Antibody Fv designs against a YlxR domain-containing protein

An arginine on a helix, contacted by both antibody chains at once, stood out in this arginine-rich site on a YlxR domain-containing protein from the Terrabacteria group. All structures and binding effects described here were computed, and none was measured.

Target sequence, possibly one domain of the protein: MEPVRTCIGSRRRAPRSSLLRVVALGDGRVVADPKAVMPGRGAWLTPTVDAYELAVKRRAFRRALRLDREPDTSSVLEYLQGLTAAPASERPDTTEQAERLMDN

Starting Fv: VH: EVQLQQSGAELVKPGASVKLSCKASGYTYSDYVTYWVKQRPGQGPEWIGEIDAVNGNTKFNEKFKSKATLTVDKSSSTAYIQLSSLTSEDSAVYYCSSLNDDDPDSEALYYWGQGTTLTVSS VL: DVVMTQTPKFLLVSAGDRVTITCKASQSIMDDLAWYQQKPGQSPKLLIYYASRRNTGVPDRFTGSGYGTDFTFTISAVQAEDLAVYFCQQVYSYPLTFGGGTKLEIK

Modelled complex:
């Protein structure tokens, strides 16, 4: 049975495989972990800019990741913006998301 | 399906310390947080603090920071609260509680242990 | 600390009555509010979180609403088994604080 997680932005439940994992680095940054392989505490986000913005508004990155200070989440936003430029049949990893593509 | 099993009632003398346990079962994820709550008769509950099972990090209500010590033993899925320098004001029911595995961001206390009654009496 | 002021402290009602309990927060907590039921001799049970979302298995007669500082919990038609203490908890900021509770008794 596939695990279900709640998106920290939209608060909607979804299969874990449909969500983006995000992880806190020790230096105050939060990064996308699209393959869900990075060590440490993670949180789950619907892979949309709207869900990201809700999570920021709710301060959910800090709370879900159990951080002492508000983190820098900008690299998650950059990752998500790269997804809107990519074809739906291609889901590149974080490195490929740095190459921005035009939205269809 | 998550169950929190707390240790039995304690009768202790003022000035002593006591360690209460909360054993978790039924978790399917490794990212749970254990909360501790104090409740005296006829009063609202008080949040003591929490411990993150992943990394052992704690957060406390400042009222309890010098009174309570929180630890976790991952191998036995058991959380502990130690209460020190006990006085009659510490007589209460102590609950452990945990978040919903599916929605830990809610901070809502979805799972509750049965409570441990602590009586501090000379 | 966020202070949760819960009213009333006590209600004596008849079966079938509508019950309304309020919690006011000393500052905005958005919708980060939970409601619990504690029956005599039992541990608390989560009824509502995010101010209005019912926990799984909670009957429809229990509803919650509110945003910001003013929150309402309603039992639309009280039943005998609803005899309990009800309390809110803000989960917006540390320390997580509870309302003082409302004891509900049925005639």
């Amino acid at each position: 049975m596939e695990p279900v997680r709640t998106c920290i932005g939209s608060r909607r439940r979804a299969p874990r495989s449909s969500l983006l994992r995000v992880v806190a680095l020790g230096d105050g940054r939060v990064v996308a972990d699209p393959k869900a392989v990075m060590p440490g505490r993670g949180a789950w986000l619907t892979p949309t800019v709207d869900a990201y913005e809700l999570a920021v508004k709710r301060r959910a990155f800090r709370r879900a990741l159990r951080l002492d200070r508000e983190p820098d989440t900008s690299s998650v936003l950059e990752y998500l913006q790269g997804l809107t430029a990519a074809p739906a049949s291609e889901r590149p990893d974080t490195t490929e998301q740095a190459e921005r593509l035009m939205d269809n | 399906e998550v169950q929190l099993q707390q240790s039995g009632a304690e009768l202790v003398k003022p000035g002593a310390s006591v360690k209460l346990s909360c054993k978790a079962s039924g978790y399917t994820y490794s990212d749970y947080v254990t909360y501790w709550v104090k409740q005296r008769p006829g009063q609202g509950p008080e949040w003591i603090g929490e411990i993150d099972a992943v990394n052992g990090n704690t957060k406390f209500n400042e009222k309890f920071k010098s009174k309570a010590t929180l630890t976790v033993d991952k191998s036995s899925s058991t959380a502990y609260i130690q209460l020190s320098s006990l006085t009659s004001e510490d007589s209460a029911v102590y609950y452990c509680s945990s978040l919903n595995d599916d929605d830990p961001d809610s901070e809502a206390l979805y799972y509750w242990g049965q409570g441990t009654t602590l009586t501090v009496s000379s | 600390d966020v202070v949760m002021t819960q009213t009333p402290k006590f209600l004596l009602v008849s079966a079938g009555d509508r019950v309304t309990i309020t919690c006011k927060a000393s500052q905005s907590i958005m919708d980060d509010l939970a409601w619990y039921q504690q029956k005599p001799g039992q541990s608390p049970k989560l009824l509502i979180y995010y101010a209005s979302r019912r926990n799984t298995g909670v009957p429809d007669r229990f509803t919650g609403s509110g945003y910001g500082t003013d929150f309402t919990f309603t039992i639309s038609a009280v039943q005998a088994e609803d005899l309990a203490v009800y309390f809110c908890q803000q989960v917006y900021s540390y320390p997580l604080t509870f309302g003082g509770g409302t004891k509900l008794e049925i005639k």

HC and LC mark heavy- and light-chain residues, numbered sequentially along each chain. The helical arginine, target Arg63, initially met HC Asp105, HC Glu107 and LC Asp32. Each design was built on and compared with the current lead, at first the starting Fv.

Design 1. With aspartate in place of HC Glu107 in CDR-H3, predicted binding was reduced. Glutamate had packed against target Arg63 and formed a salt bridge with target Arg66. The shorter aspartate bridged both arginines but lost the packing, and HC Asp105 lost its own bridge to Arg63. The new ion pair may simply have displaced an existing one.

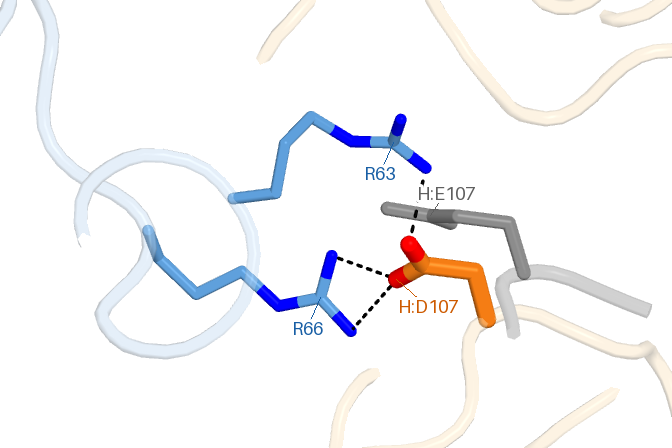
Aspartate in place of HC Glu107 near target Arg63 and Arg66, with the old side chain gray, the new one orange and target residues blue. Only one of the repeated predictions is pictured each time, with dashes for its possible hydrogen bonds; the text goes by what most predictions agree on, which may be fewer bonds.

Design 2. Tryptophan in place of HC Val54 (CDR-H2) and leucine in place of LC Tyr92 (CDR-L3) gave a large predicted loss. Valine had only grazed target Arg41, and tyrosine target Arg59 and Arg63. The variant could not be placed reliably on the target, so its contacts offered no explanation.

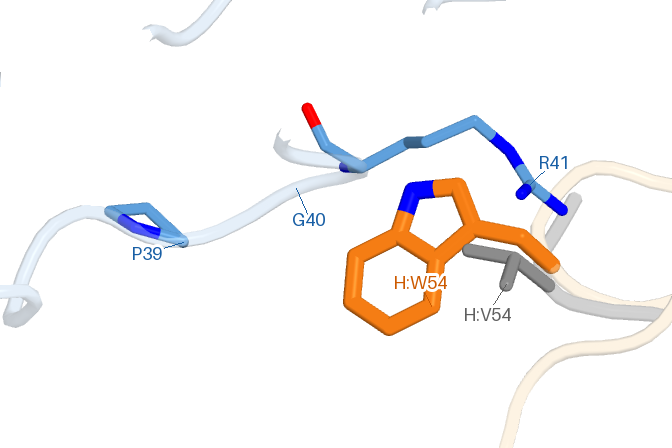
Tryptophan in place of HC Val54, overlaid on the earlier pose beside target Pro39, Gly40 and Arg41.

Design 3. Arginine in place of HC Glu107, with aspartate in place of LC Tyr92, improved predicted binding. HC Arg107 gave up the bridge to target Arg66 but still packed against target Arg63 and hydrogen-bonded to its backbone. LC Asp92 turned a marginal contact into salt bridges with target Arg62 and Arg63, plus a backbone hydrogen bond to Arg62. Its charge may have offset the closeness of HC Arg107 to target Arg62, though neither substitution was tested alone. Both entered the current lead.

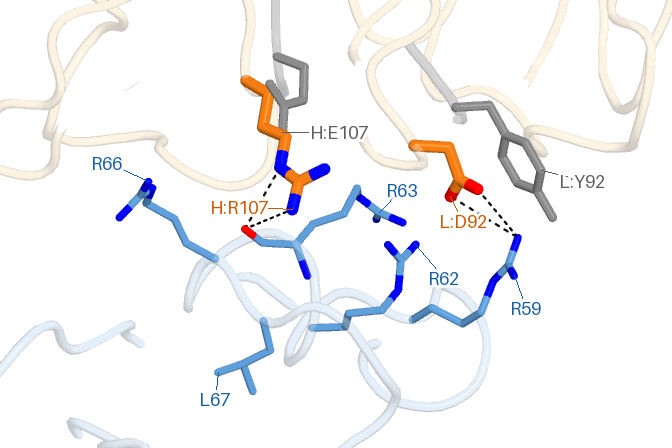
Arginine in place of HC Glu107 and aspartate in place of LC Tyr92, with target Arg59, Arg62, Arg63 and Arg66.

Design 4. Tyrosine in place of HC Asp31 in CDR-H1 was computed to be unfavorable. The backbone hydrogen bond to target Arg41 gave way to packing on target Gly40. Farther off, HC Asp102 lost a hydrogen bond to target Thr6 and its bridge to target Arg13, suggesting that the ring disturbed the fit beyond its own loop.

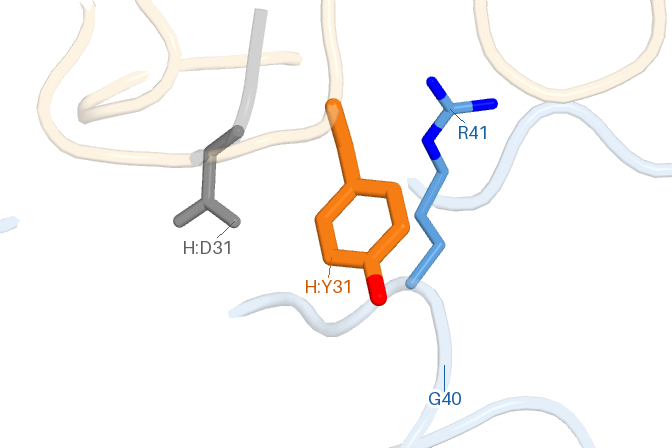
Tyrosine in place of HC Asp31, beside target Gly40 and Arg41.

Design 5. Asparagine in place of HC Pro104 in CDR-H3 brought a predicted gain. Proline had brushed target Ala64, and asparagine made only light contacts, including target Arg5, Arg41 and Gly42. Its neighbors gained packing, HC Asp102 on target Arg13 and HC Asp105 on target Ile8 and Ala64, although the HC Arg107 hydrogen bond and LC Asp92 bridge to target Arg63 lapsed. Removing proline's backbone constraint may have let the loop settle. This became the current lead.

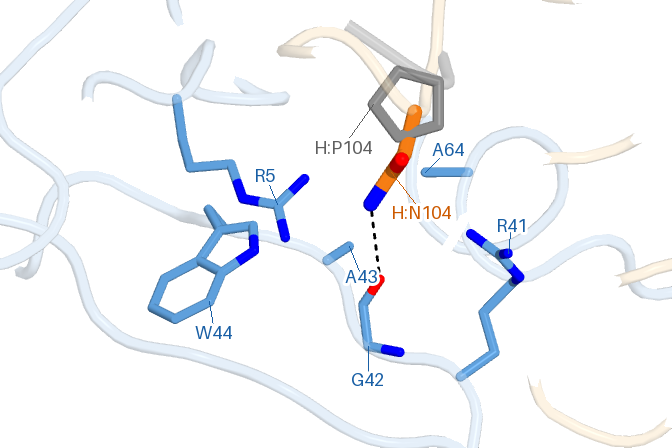
Asparagine in place of HC Pro104, among target Arg5, Arg41, Gly42 and Ala64.

Design 6. With leucine in place of HC Val33 (CDR-H1) and glutamine in place of HC Glu50 (CDR-H2), the Fv was predicted to bind far worse. Leucine packed on target Arg66 as valine had, but neutral glutamine kept neither glutamate's packing nor its salt bridge there. HC Tyr29 also let go of target Pro3 and Val4. The missing charge was a plausible but unisolated cause.

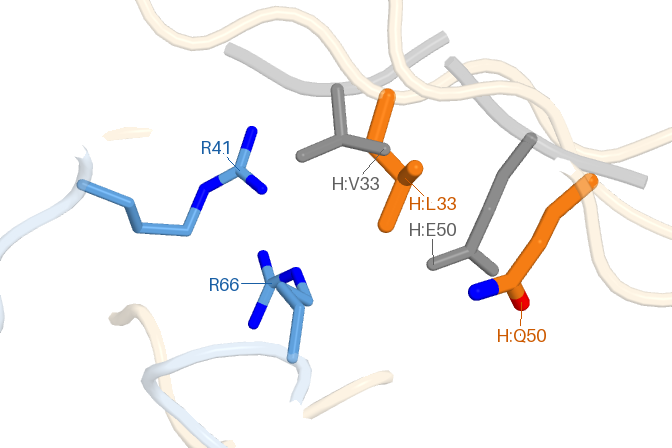
Leucine in place of HC Val33 and glutamine in place of HC Glu50, with target Arg41 and Arg66.

Design 7. Asparagine in place of both HC Arg107 and LC Asp32 (CDR-L1) left predicted binding essentially unchanged. HC Asn107 removed the like-charge encounter with target Arg62 but lost most contact with target Arg63. LC Asn32 traded bridges to target Arg11 and Arg63 for a hydrogen bond to Arg63, which HC Ser106 now also bonded. Gains and losses may have canceled, and the current lead stood.

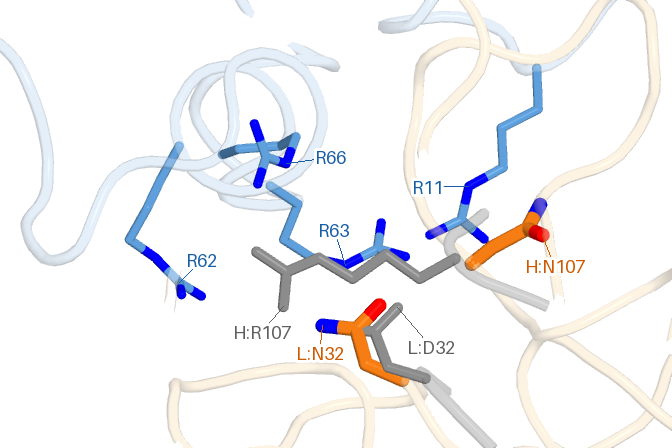
Asparagine in place of LC Asp32 and HC Arg107, with target Arg11, Arg62 and Arg63.

Design 8. Glutamate in place of HC Asp101 (CDR-H3) and aspartate in place of LC Arg53 (CDR-L2) made little predicted difference. HC Glu101 turned a faint contact with target Arg5 into a backbone hydrogen bond. LC Asp53 lost arginine's hydrogen bond to the target Arg11 backbone and found no stable partner, despite the target's many positive charges. Neither was kept.

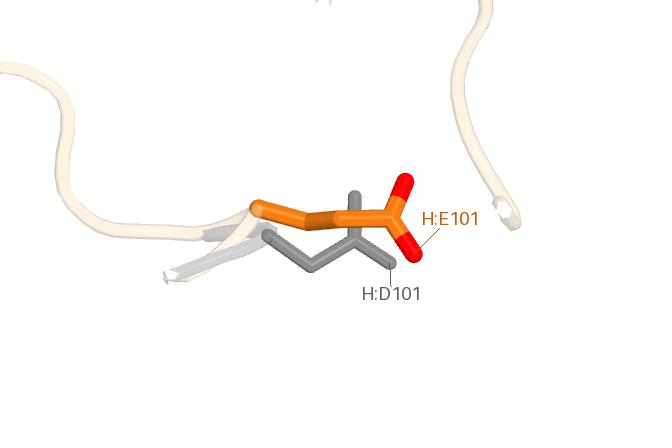
Glutamate in place of HC Asp101, with no target residue near enough to be drawn.

Design 9. For aspartate in place of HC Asn55 (CDR-H2) and glutamate in place of HC Asp102 (CDR-H3), predicted binding stayed about level. HC residue 55 remained peripheral to target Arg41. HC Glu102 lost packing on target Arg13 but preserved that salt bridge and the backbone hydrogen bonds with target Thr6, so either acid appeared to fit. The current lead was retained.

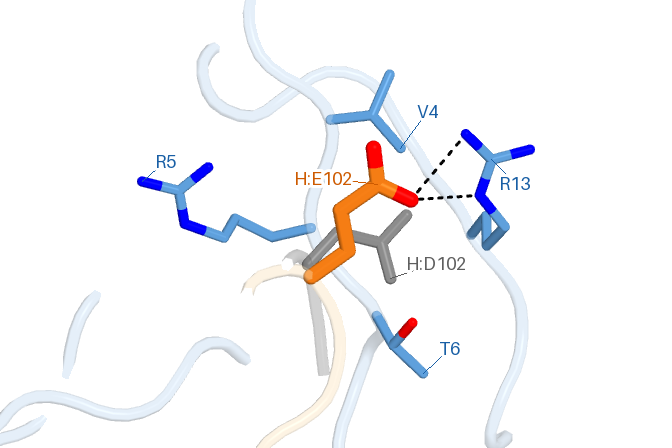
Glutamate in place of HC Asp102, with target Val4, Arg5, Thr6 and Arg13.

Design 10. Lysine in place of HC Tyr32 (CDR-H1) and methionine in place of HC Asn104 made the Fv less likely to bind, by the model. Lysine, like tyrosine, only skimmed target Arg41, and methionine kept only that one of asparagine's light contacts. HC Tyr29 lost its hold on target Pro3, Val4 and Arg5, which may have mattered more than either local change.

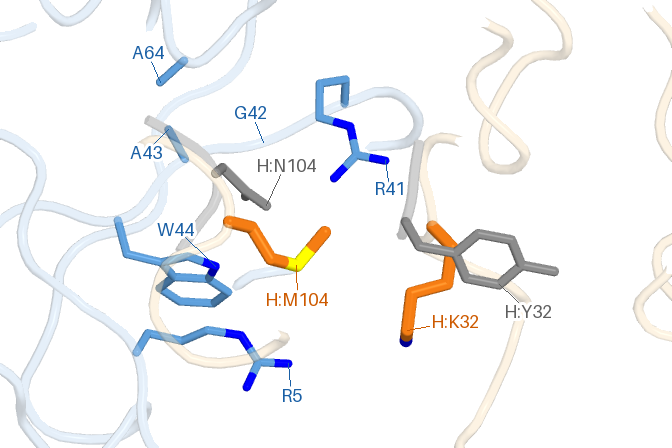
Methionine in place of HC Asn104 and lysine in place of HC Tyr32, with target Arg5, Arg41 and Gly42.

Design 11. Leucine in place of HC Val54 and tyrosine in place of HC Asn104 produced a predicted loss. Leucine reproduced the packing valine now made on target Gly40 and Arg41, and tyrosine also packed on Arg41. However, HC Asp52 lost its packing there, HC Asp31 its bridge to target Arg5, and HC Tyr29 its bond to target Val4. Added bulk around Arg41 may have displaced these neighbors.

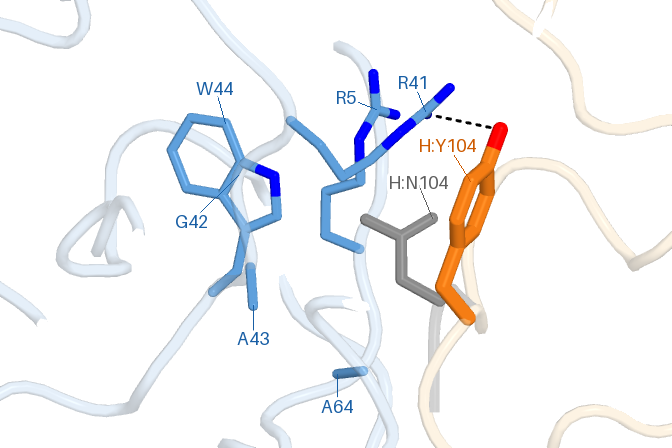
Tyrosine in place of HC Asn104, with target Arg5, Arg41, Gly42 and Ala64.

Design 12. Tyrosine in place of HC Glu50 with leucine in place of HC Asn104 was computed to be strongly unfavorable. Tyrosine hardly reached target Arg66, and the salt bridge was gone. Leucine gained a backbone hydrogen bond to that arginine, but HC Tyr29 again lost its contacts. The parallel with design 6 suggested that HC position 50 needed its charge, though both designs carried another substitution.

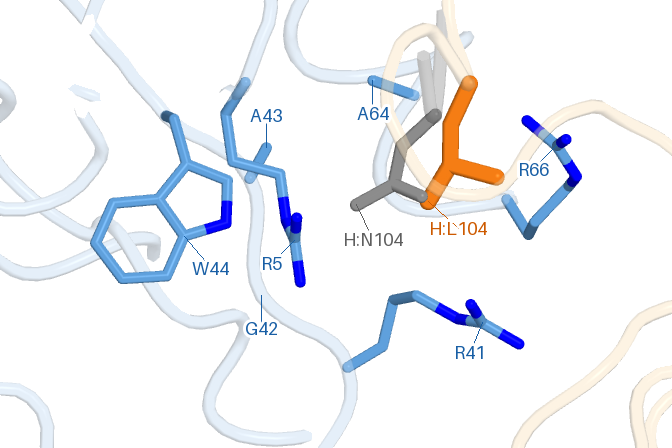
Leucine in place of HC Asn104, with target Arg41, Ala64 and Arg66.

Design 13. Given aspartate in place of HC Asn55 and serine in place of HC Asp105 (CDR-H3), the Fv was predicted to bind better. HC Asp55 lost asparagine's faint touch on target Arg41. Serine kept the packing on target Ile8, though not Ala64, and exchanged the salt bridge to target Arg63 for a backbone hydrogen bond. HC Asn57 gained a hydrogen bond to target Arg66, and HC Arg107 one to the Arg63 backbone. Both had also appeared in design 9 without a net gain, hinting at a role for serine without isolating it. The pair joined the current lead.

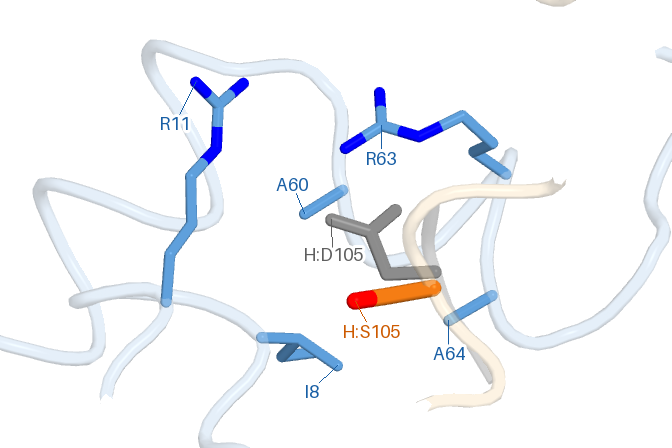
Serine in place of HC Asp105, with target Ile8, Arg11, Arg63 and Ala64.

Design 14. Phenylalanine in place of HC Asn57 in CDR-H2 reduced predicted binding. Asparagine's hydrogen bond to target Arg66 dwindled to a glancing contact, and HC Asp52 lost its packing on the same arginine. A polar acceptor seemed to suit this position better than a nonpolar ring.

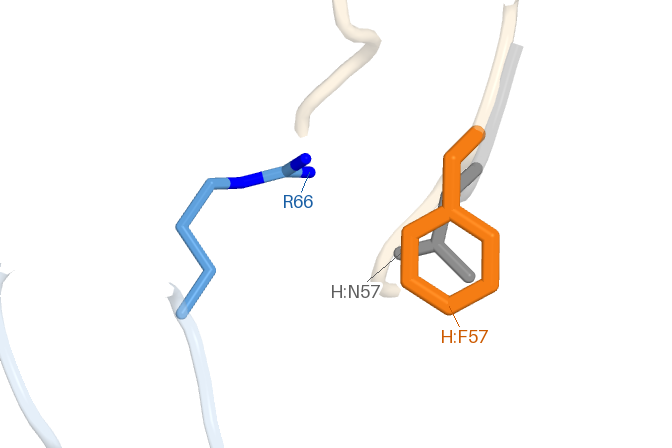
Phenylalanine in place of HC Asn57, beside target Arg66.

Design 15. With arginine in place of HC Ser105 and asparagine in place of LC Asp31 (CDR-L1), predicted binding fell sharply. Arginine abandoned serine's contacts with target Ile8 and Arg63, packing on target Thr6 near the like charge of target Arg13. HC Asp102 lost its backbone pairing with Thr6, and LC Asn31 lost the bridge to target Arg11. Both substitutions made the Fv more positive against a positive surface, and either could have contributed.

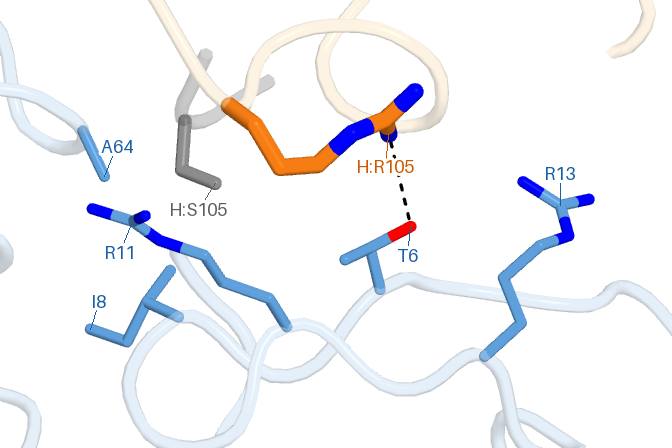
Arginine in place of HC Ser105, with target Thr6, Ile8, Arg11 and Arg13.

Design 16. Threonine in place of LC Tyr50 in CDR-L2 caused a large predicted loss. Threonine still packed on target Arg11, but LC Arg53 lost its bond to that residue's backbone, and HC Asp102 its packing on target Val4. An aromatic face can support an arginine's flat, charged end, which threonine probably could not match.

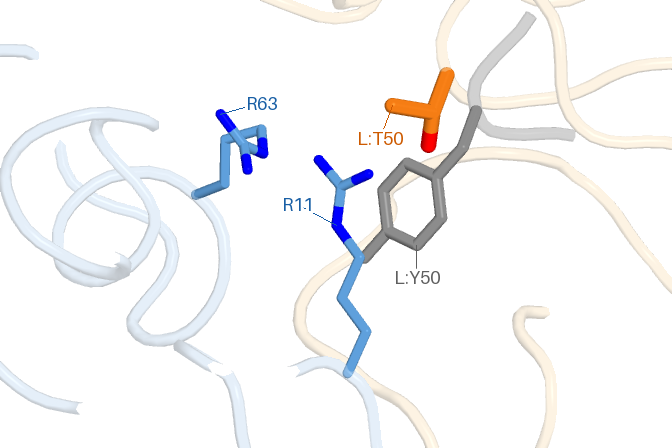
Threonine in place of LC Tyr50, with target Arg11 and Arg63.

Design 17. Serine in place of LC Tyr50 was computed to be highly unfavorable. Packing on target Arg11 faded to a slight touch, and HC Asp102 again left target Val4, although LC Asp31 gained a bridge to target Arg58. Both small replacements had kept a hydroxyl, pointing to tyrosine's ring or reach as the important feature.

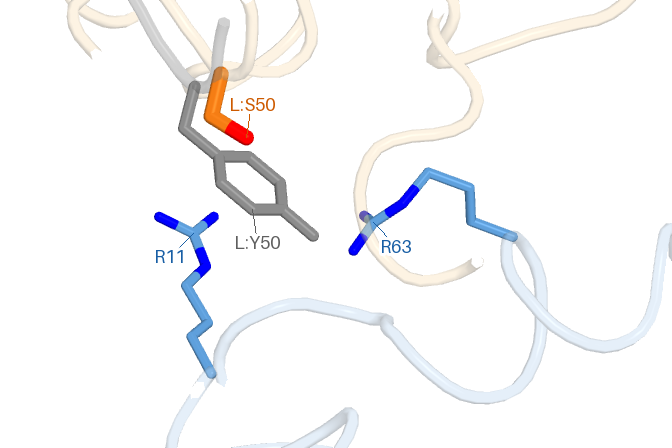
Serine in place of LC Tyr50, with target Arg11 and Arg63.

Design 18. Glutamate in place of HC Asp102 and histidine in place of HC Asn104 left predicted binding much the same. Glutamate again kept the bonds to target Thr6 and Arg13 while losing packing on the latter. Histidine exchanged asparagine's light contacts for a hydrogen bond to target Arg41, suggesting room for another polar residue. Neither was adopted.

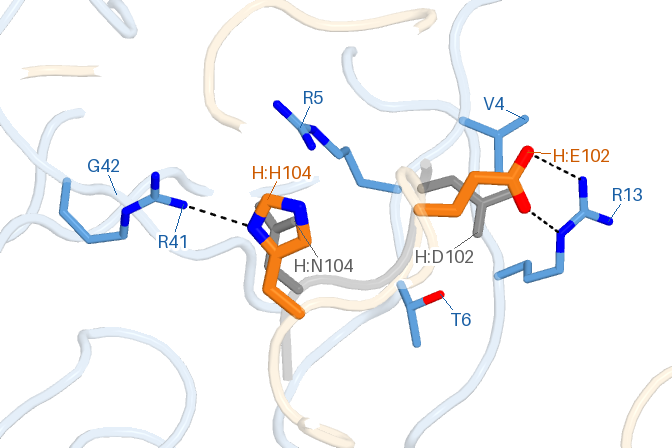
Glutamate in place of HC Asp102 and histidine in place of HC Asn104, with target Thr6, Arg13 and Arg41.

Design 13 was the best overall, with a confidently modeled interface and far better predicted binding than the starting Fv. It carried HC Asp55, Asn104, Ser105 and Arg107, and LC Asp92.

Final Fv: VH: EVQLQQSGAELVKPGASVKLSCKASGYTYSDYVTYWVKQRPGQGPEWIGEIDAVDGNTKFNEKFKSKATLTVDKSSSTAYIQLSSLTSEDSAVYYCSSLNDDDNSSRALYYWGQGTTLTVSS VL: DVVMTQTPKFLLVSAGDRVTITCKASQSIMDDLAWYQQKPGQSPKLLIYYASRRNTGVPDRFTGSGYGTDFTFTISAVQAEDLAVYFCQQVDSYPLTFGGGTKLEIK

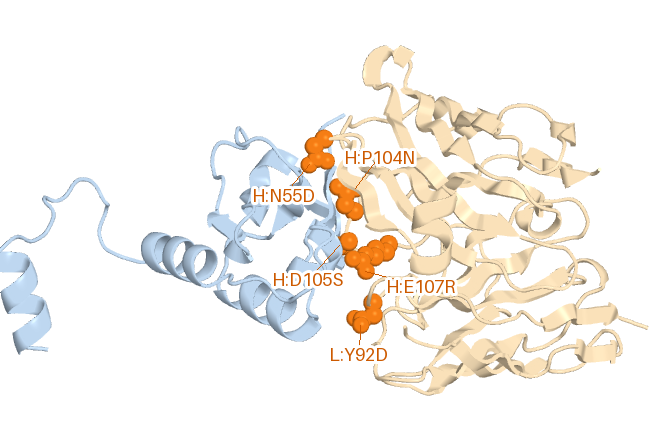
The final complex, with the target pale blue, the Fv pale orange and side chains that differ from the start as orange spheres.

The predictions favored specific partners for the target's arginines. The clearest evidence, from single substitutions, supported tyrosine at LC 50 against target Arg11, asparagine at HC 57 for target Arg66, and aspartate at HC 31 near target Arg5 and Arg41. Paired substitutions suggested keeping acids at HC 50 for target Arg66, LC 31 for target Arg11 and LC 92 for target Arg62. Either acid served at HC 102, pairing with target Thr6 and Arg13, while HC Tyr29 held target Pro3 to Arg5.

Negative charge was not favored everywhere: around target Arg63, the best design used serine at HC 105 and arginine at HC 107. At HC 104, the predictions preferred asparagine to proline and tolerated histidine in a pair. They argued against small residues at LC 50 and, less certainly, against methionine, leucine or tyrosine at HC 104, extra bulk at HC 54 and arginine at HC 105.